# Reshaping a minibinder for an acyl dehydratase

Target, an acyl dehydratase from Alphaproteobacteria: MTGLLYLEDLTVGRRFESPERQLDADAIIAFASEFDPQPFHTDPAAAEGTFFQGLAASGWHTAAFTMRLLVGSLPIAGGLIGAGAEISWPRPTRPGDRLRVVSTVQDVIPSRSRPDRGQIVLLSETLNQNDEIAQRLVSRMVVPRRET

Starting minibinder: SFDFEKFFSKFSKKQLEQFEKASFKFKGNPSGENGSTKFEFDDDFENSDVFFSMSELMMMMFAMAQMMQNR

The predicted pose of the binder on its target:
Amino acid sequence: MTGLLYLEDLTVGRRFESPERQLDADAIIAFASEFDPQPFHTDPAAAEGTFFQGLAASGWHTAAFTMRLLVGSLPIAGGLIGAGAEISWPRPTRPGDRLRVVSTVQDVIPSRSRPDRGQIVLLSETLNQNDEIAQRLVSRMVVPRRET
Amino acid sequence: SFDFEKFFSKFSKKQLEQFEKASFKFKGNPSGENGSTKFEFDDDFENSDVFFSMSELMMMMFAMAQMMQNR
């Protein structure tokens, strides 16, 4: 597939998959130390006694990591322009996890007032090496139509 | 630590106006396992000619979650 995708190219059920990228302990600790410095994201020993039962990436680190994977796998014209999102983390991300994201178009909503664009609803599931979901993201994105 | 003032300073007045009208909903720990976070713009957002990248939107959700946890 080459070229950028416009609203007309995005049909319900269309699926995109990123390559895998690995996330290691030093990156997990570095991110959390700056942005989410809870003990279970920064200190492996302290993390053992928590709900996480070991070091885990901040959910927001998994989100940022996923955004990089999405940018590389969604060649949407105009870039990834957000109109809404719901995000959840059913399972922690662990040091050494190899993550990929699978995105599926859930809905396509032509704009009634703006003929040059519409929105899509996209389900993006970030999967580890065991095909377990580490993050679920339902996003609403603004997508241009092709010019005529 | 995250610099909220610097982050928000990059947005236009119109962008901040849309952000102020937006809805944030949190369930469980918004930064942790088993939590969820939902962000929705107001019904008139589509007609506003205001845009956010998905990265900007995600960072707004992060910032709001952090502000709600920190007093």

The site centers on target Leu80 to Trp89, whose exposed backbone pairs with a binder strand and loop. A binder helix covers hydrophobic target residues Phe35, Trp60, Met67 and Leu137, while target Arg114 and Arg117 form a charged flank.

All structures and binding effects described here are computed predictions, not measurements. Each trial makes swaps in the reference, the best binder so far, which is initially the starting sequence.

## Trial 1

Q: Binder Ser1 grazes target Glu34, Glu46 hydrogen-bonds to target Ser111, and Phe51 rests on target Ile81. What's the predicted binding outcome of glutamine in place of Ser1 and leucine in place of both Glu46 and Phe51?

A: No meaningful shift. Leu46 lies against target Gln119 and bonds through its backbone to target Arg114, perhaps offsetting the lost bond. Leu51 still covers target Ile81.

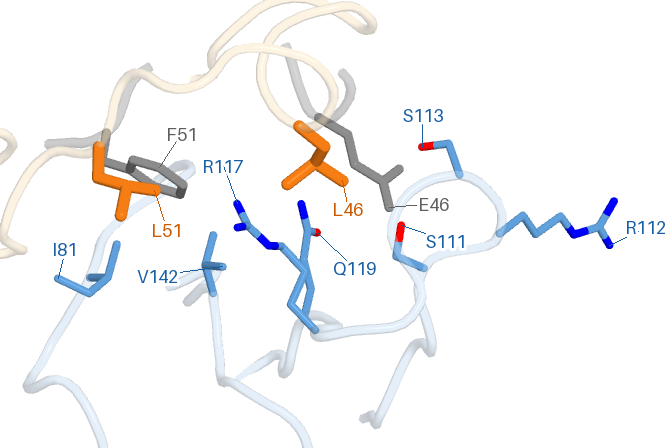
Leucines in place of Glu46 and Phe51 near target Ile81, Ser111 and Gln119, with old side chains gray, new ones orange and target residues blue. Dashes in these pictures mark polar contacts in a single prediction; the text follows the consensus of the predictions, so the two can differ.

## Trial 2

Q: Binder Phe41 touches target Ala83, Phe52 pairs backbones with target Gly82, and Gln66 skims target Phe35 and Asp36. How should valine in place of Phe41, tyrosine in place of Phe52 and histidine in place of Gln66 rank in predicted binding?

A: Far below the reference. No reliable bound structure emerges, so contacts cannot identify the cause.

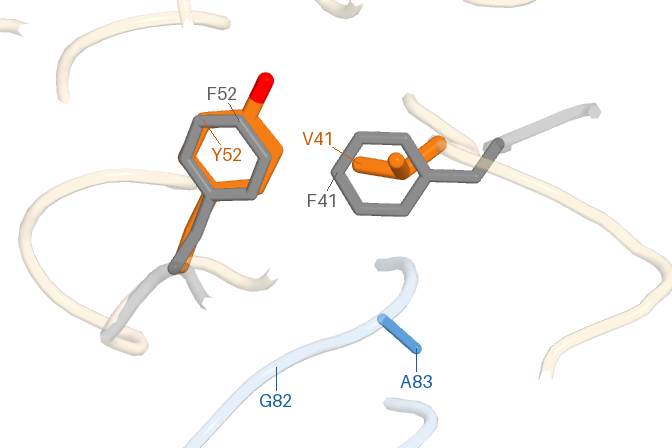
Tyrosine in place of Phe52 and valine in place of Phe41, near target Gly82 and Ala83.

## Trial 3

Q: Binder Phe51, Phe52 and Gln66 adjoin target Ile81, Gly82 and Phe35, respectively. What's the modelled binding verdict on leucine in place of Phe51 and alanine in place of both Phe52 and Gln66?

A: Unfavorable: much weaker predicted binding, with placement uncertain. Leu51 is tolerated in trial 1, so suspicion falls on the alanines.

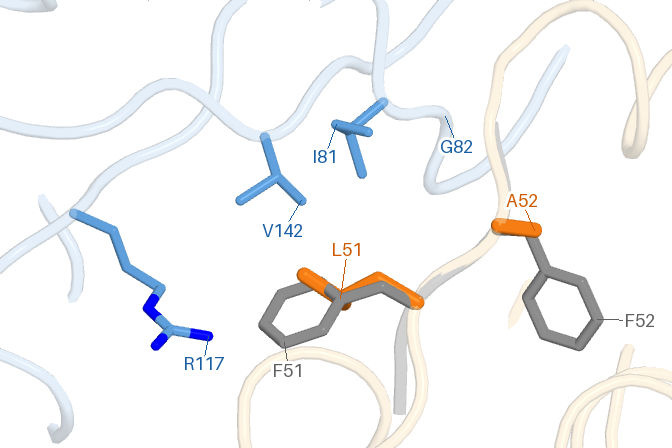
Leucine in place of Phe51 and alanine in place of Phe52, near target Ile81 and Gly82.

## Trial 4

Q: Binder Glu33 touches the target's Phe52, Phe39 pairs backbones with target Ala85, and Phe41 contacts target Ala83. Are glycine in place of Glu33, methionine in place of Phe39 and leucine in place of Phe41 expected to enhance or reduce affinity?

A: Neither is expected. Gly33, Met39 and Leu41 make backbone hydrogen bonds with target Trp89, Ala85 and Ala83, respectively. Strand pairing apparently needs neither aromatic ring.

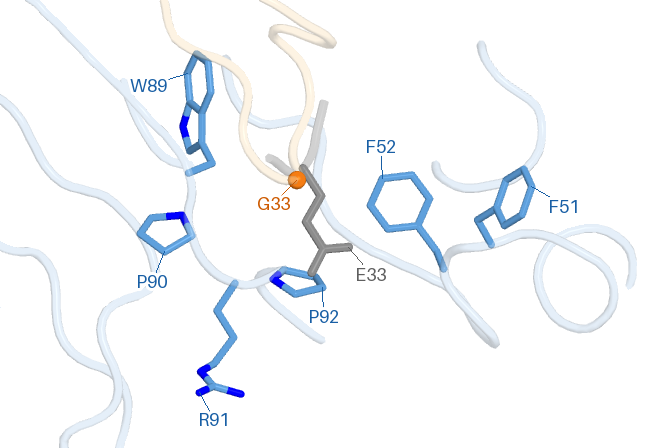
Glycine in place of Glu33, near target Phe52 and Trp89.

## Trial 5

Q: Binder Phe45 touches target Ala83, Phe51 meets target Ile81, and Leu57 covers target Gly82 to Gly84. What's the computed binding outcome of methionine in place of Phe45, leucine in place of Phe51 and glutamine in place of Leu57?

A: A reduction. Met45 finds no lasting contact, while Gln57 hydrogen-bonds to the backbone of target Ala83 and Gly84. Those bonds may not repay the cost of burying a polar amide.

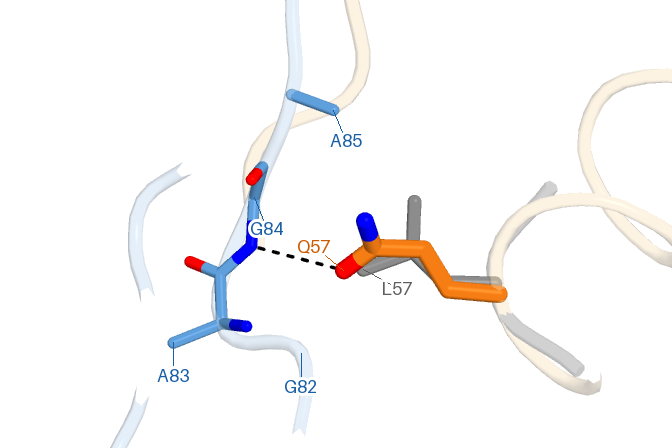
Glutamine in place of Leu57, near target Gly82 to Ala85.

## Trial 6

Q: Binder Phe51 contacts target Ile81; Met58, target Met67 and Leu137; and Phe62, target Phe35 and Trp60. How should tyrosine in place of Phe51, phenylalanine in place of Met58 and methionine in place of Phe62 rank in predicted binding?

A: Level with the reference. Those contacts persist, Tyr51 hydrogen-bonds to target Arg117, and Phe58 also reaches target Ala63 and Ile87. The original packing may already suffice.

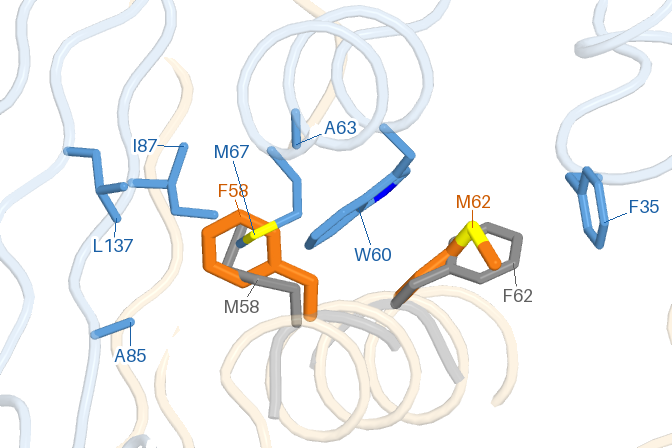
Phenylalanine in place of Met58 and methionine in place of Phe62, near target Trp60, Met67 and Ile87.

## Trial 7

Q: Binder Ser31 brushes the surface around target Trp60, Glu46 bonds to target Ser111, and Phe62 covers target Phe35 and Trp60. What's the predicted binding verdict on threonine in place of Ser31, histidine in place of Glu46 and methionine in place of Phe62?

A: Indifferent: no real change. Thr31 stays peripheral, Met62 keeps both partners, and His46 hydrogen-bonds to target Gln119, plausibly an even trade.

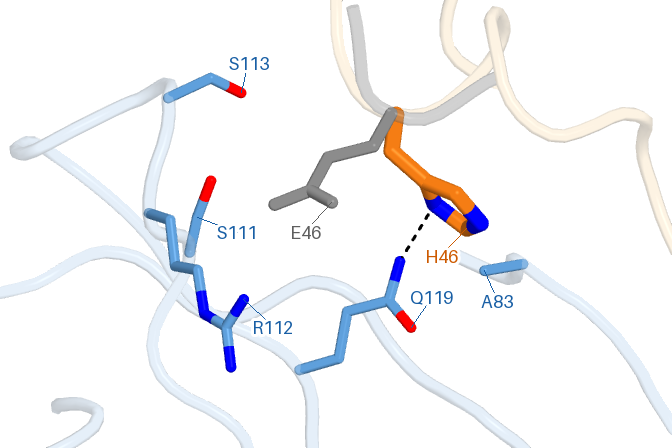
Histidine in place of Glu46, near target Ser111 and Gln119.

## Trial 8

Q: Binder Phe52 pairs with target Gly82, Met61 spans target Trp60 and Ala85, and Phe62 covers target Phe35 and Trp60. Are tyrosine in place of Phe52, serine in place of Met61 and leucine in place of Phe62 expected to enhance or reduce affinity?

A: They are expected to reduce it. Tyr52 keeps its backbone bond, and Leu62 exchanges target Phe35 for Trp89. Small, polar Ser61 only grazes target Ala85, possibly leaving a hydrophobic gap.

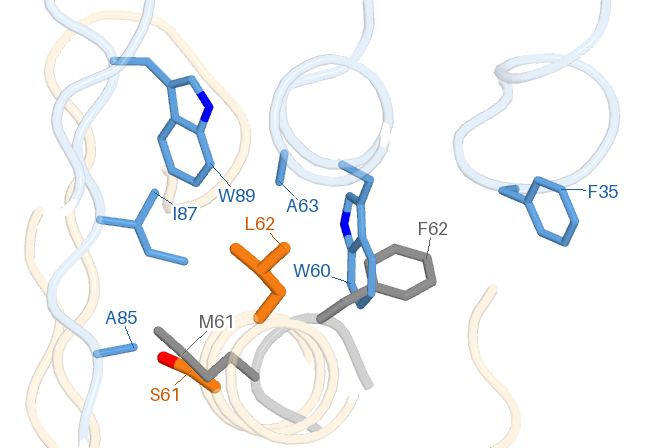
Leucine in place of Phe62 and serine in place of Met61, near target Trp60 and Ala85.

## Trial 9

Q: Binder Lys38 touches target Glu86; Met54 nestles among target Met67, Leu80, Gly82, Ser139 and Met141; and Phe62 covers target Phe35 and Trp60. What's the predicted binding outcome of asparagine in place of Lys38 and leucine in place of both Met54 and Phe62?

A: A reduction. Asn38 keeps its partner, but Leu54 loses target Met141 and Leu62 loses target Phe35. No single loss can be blamed from this combination.

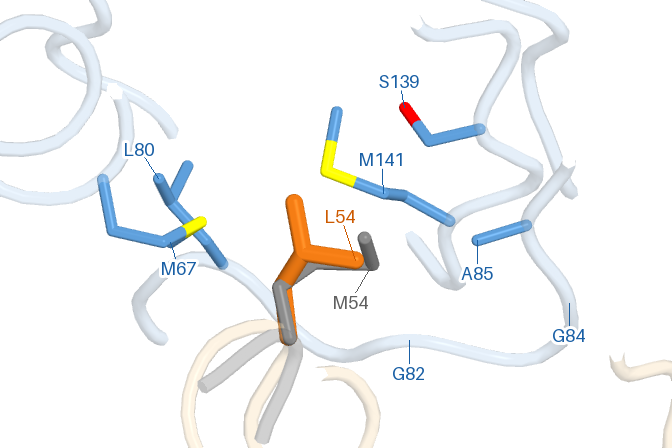
Leucine in place of Met54, near target Met67, Leu80 and Met141.

## Trial 10

Q: Binder Phe2 touches target Phe35, Asp49 forms salt bridges with target Arg114 and Arg117, and Phe52 pairs with target Gly82. How should valine in place of Phe2, glutamate in place of Asp49 and tryptophan in place of Phe52 rank in modelled binding?

A: Level with the reference. Val2 scarcely reaches its partner, but Glu49 preserves the salt bridges and Trp52 the backbone bond, which probably matter more.

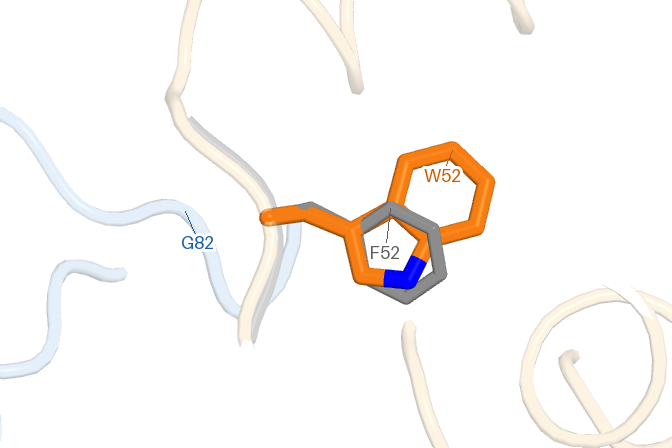
Tryptophan in place of binder Phe52, near target Gly82.

## Trial 11

Q: Binder Ser1 grazes target Glu34, Glu46 bonds to target Ser111, and Ser53 skims target Leu80 to Gly82. What's the computed binding verdict on alanine in place of Ser1, lysine in place of Glu46 and glycine in place of Ser53?

A: Unfavorable: weaker predicted binding. Ala1 has no stable contact, and Lys46 merely brushes target Arg114 and Gln119. Nearby target arginines may repel the lysine, and Gly53 may loosen its loop.

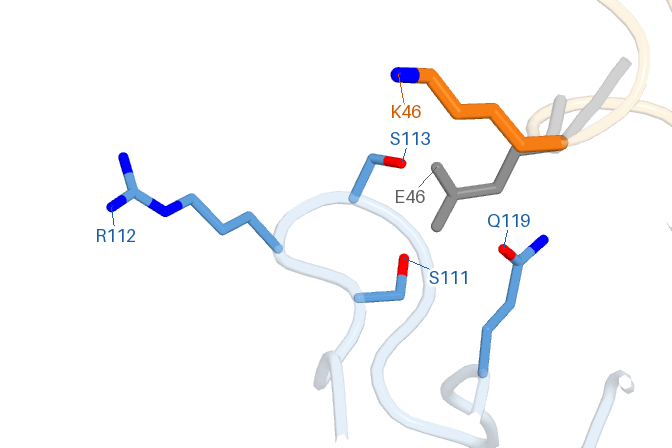
Lysine in place of Glu46, near target Ser111, Arg112 and Gln119.

## Trial 12

Q: Binder Ser1 and Gly32 lightly touch target Glu34 and Trp89, respectively, and Phe51 rests on target Ile81. Are tyrosine in place of Ser1, arginine in place of Gly32 and leucine in place of Phe51 expected to enhance or reduce affinity?

A: Neither is expected. Leu51 maintains the hydrophobic contact, while Tyr1 and Arg32 seem too peripheral to contribute much.

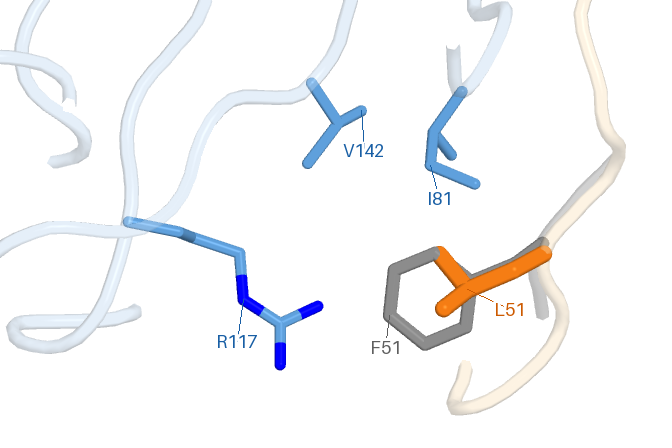
Leucine in place of binder Phe51, near target Ile81, Arg117 and Val142.

## Trial 13

Q: Binder Ser1 grazes target Glu34, Phe39 pairs with target Ala85, and Leu57 covers target Gly82 to Gly84. What's the predicted binding outcome of aspartate in place of Ser1, isoleucine in place of Phe39 and tyrosine in place of Leu57?

A: A large reduction, with no dependable complex to inspect. Tyrosine may be too bulky so close to the target backbone, though that is conjecture.

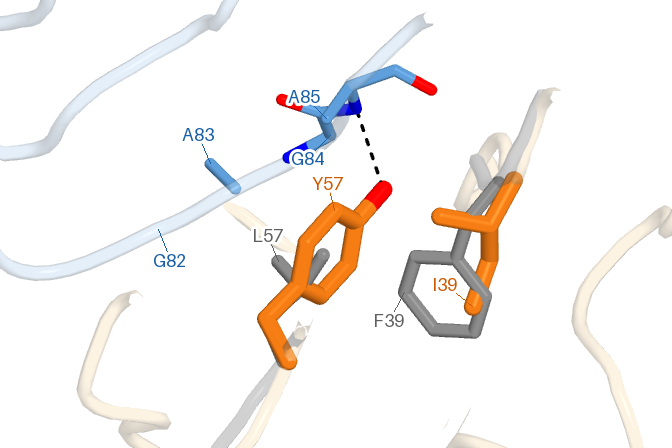
Tyrosine in place of Leu57 and isoleucine in place of Phe39, near target Gly82 to Ala85.

## Trial 14

Q: Binder Phe45 touches target Ala83, Glu46 bonds to target Ser111, and Met54 fills the pocket by target Met67, Leu80 and Met141. How should tyrosine in place of Phe45 and leucine in place of both Glu46 and Met54 rank in predicted binding?

A: Above the reference, and all three swaps carry forward. Tyr45 lies against target Gly82 and Ala83, hydrogen-bonding to the former's backbone. Leu46 meets target Gln119 and bonds through its backbone to target Arg117. Leu54 keeps the pocket, apart from target Met141.

Elsewhere, binder Glu40 gains a salt bridge with target Arg140. Both leucines appear earlier in trials without gains, so the tyrosine hydroxyl is a plausible contributor, though never tested alone.

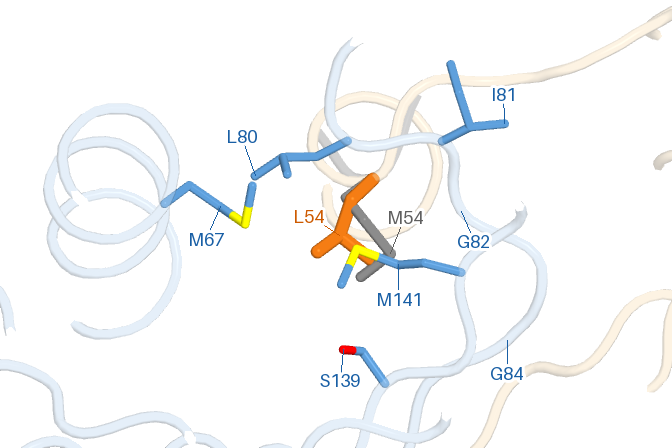
Leucine in place of Met54, near target Met67, Leu80 and Ser139.

## Trial 15

Q: Binder Pro30 skims target Trp60 and Trp89; Phe51 now contacts target Ile81, Arg117 and Val142; and Leu54 sits beside target Met67 and Leu80. What's the modelled binding verdict on lysine in place of Pro30, alanine in place of Phe51 and asparagine in place of Leu54?

A: Unfavorable: much weaker predicted binding. Lys30 finds no steady partner, Ala51 hardly reaches target Ile81, and binder Asp49 loses its salt bridge with target Arg117. Asn54 bonds to the backbone of target Gly82, but lost packing and buried polarity probably outweigh that.

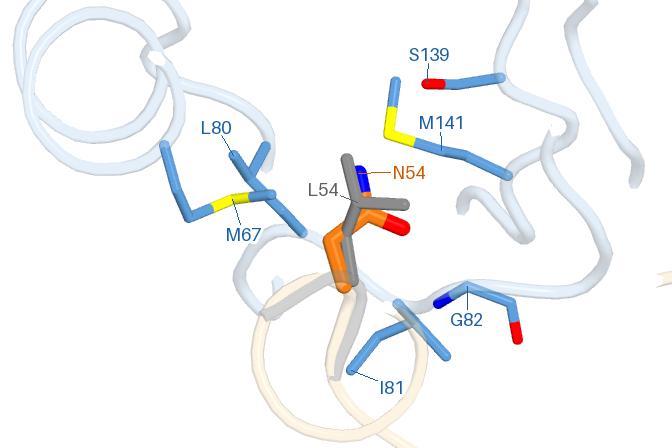
Asparagine in place of Leu54, near target Met67, Leu80 and Gly82.

## Trial 16

Q: Binder Thr37 touches target Trp60 and pairs backbones with target Ile87, Phe39 pairs with target Ala85, and Phe62 covers target Phe35 and Trp60. Are valine in place of Thr37, methionine in place of Phe39 and glutamine in place of Phe62 expected to enhance or reduce affinity?

A: They are expected to enhance it, and all three are kept. Val37 and Met39 preserve the old contacts, while Gln62 retains only target Trp60. Exchanging threonine's hydroxyl for a methyl may suit that ring, but the contacts don't explain the gain.

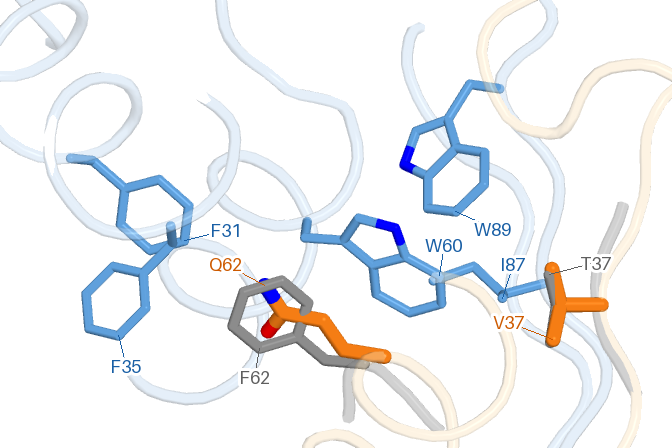
Valine in place of Thr37 and glutamine in place of Phe62, near target Phe35, Trp60 and Ile87.

## What the target wants

The best design combines trials 14 and 16 and ranks far above the start in predicted binding: SFDFEKFFSKFSKKQLEQFEKASFKFKGNPSGENGSVKMEFDDDYLNSDVFFSLSELMMMMQAMAQMMQNR

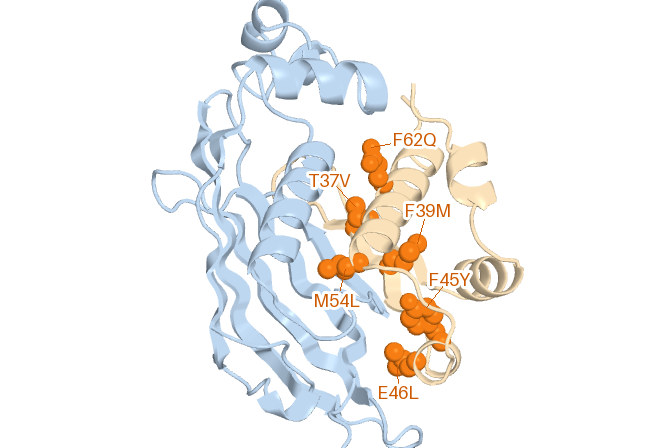
The final complex, with the target pale blue, the binder pale orange and side chains that differ from the start as orange spheres.

The predictions favor backbone pairing from binder positions 37, 39, 41, 52 and 54 to target Ile87, Ala85, Ala83, Gly82 and Leu80, respectively. Around it, they favor hydrophobic binder side chains: Val37 and Met61 against target Trp60, leucine or methionine at 54 and methionine or phenylalanine at 58 against target Met67, Leu57 over the target's glycines, and leucine or an aromatic at 51.

Polar groups fit at particular binder positions: Tyr45 reaches the target backbone, acids at 40 and 49 meet target arginines, and position 62 accepts glutamine.

Because swaps always come in groups, the cautions are inferences. The predictions disfavor combinations that put polar residues at binder positions 54, 57 or 61, tyrosine at 57, alanine at 51 or 52, or lysine at 46, as well as those that alter 52 and 66 together.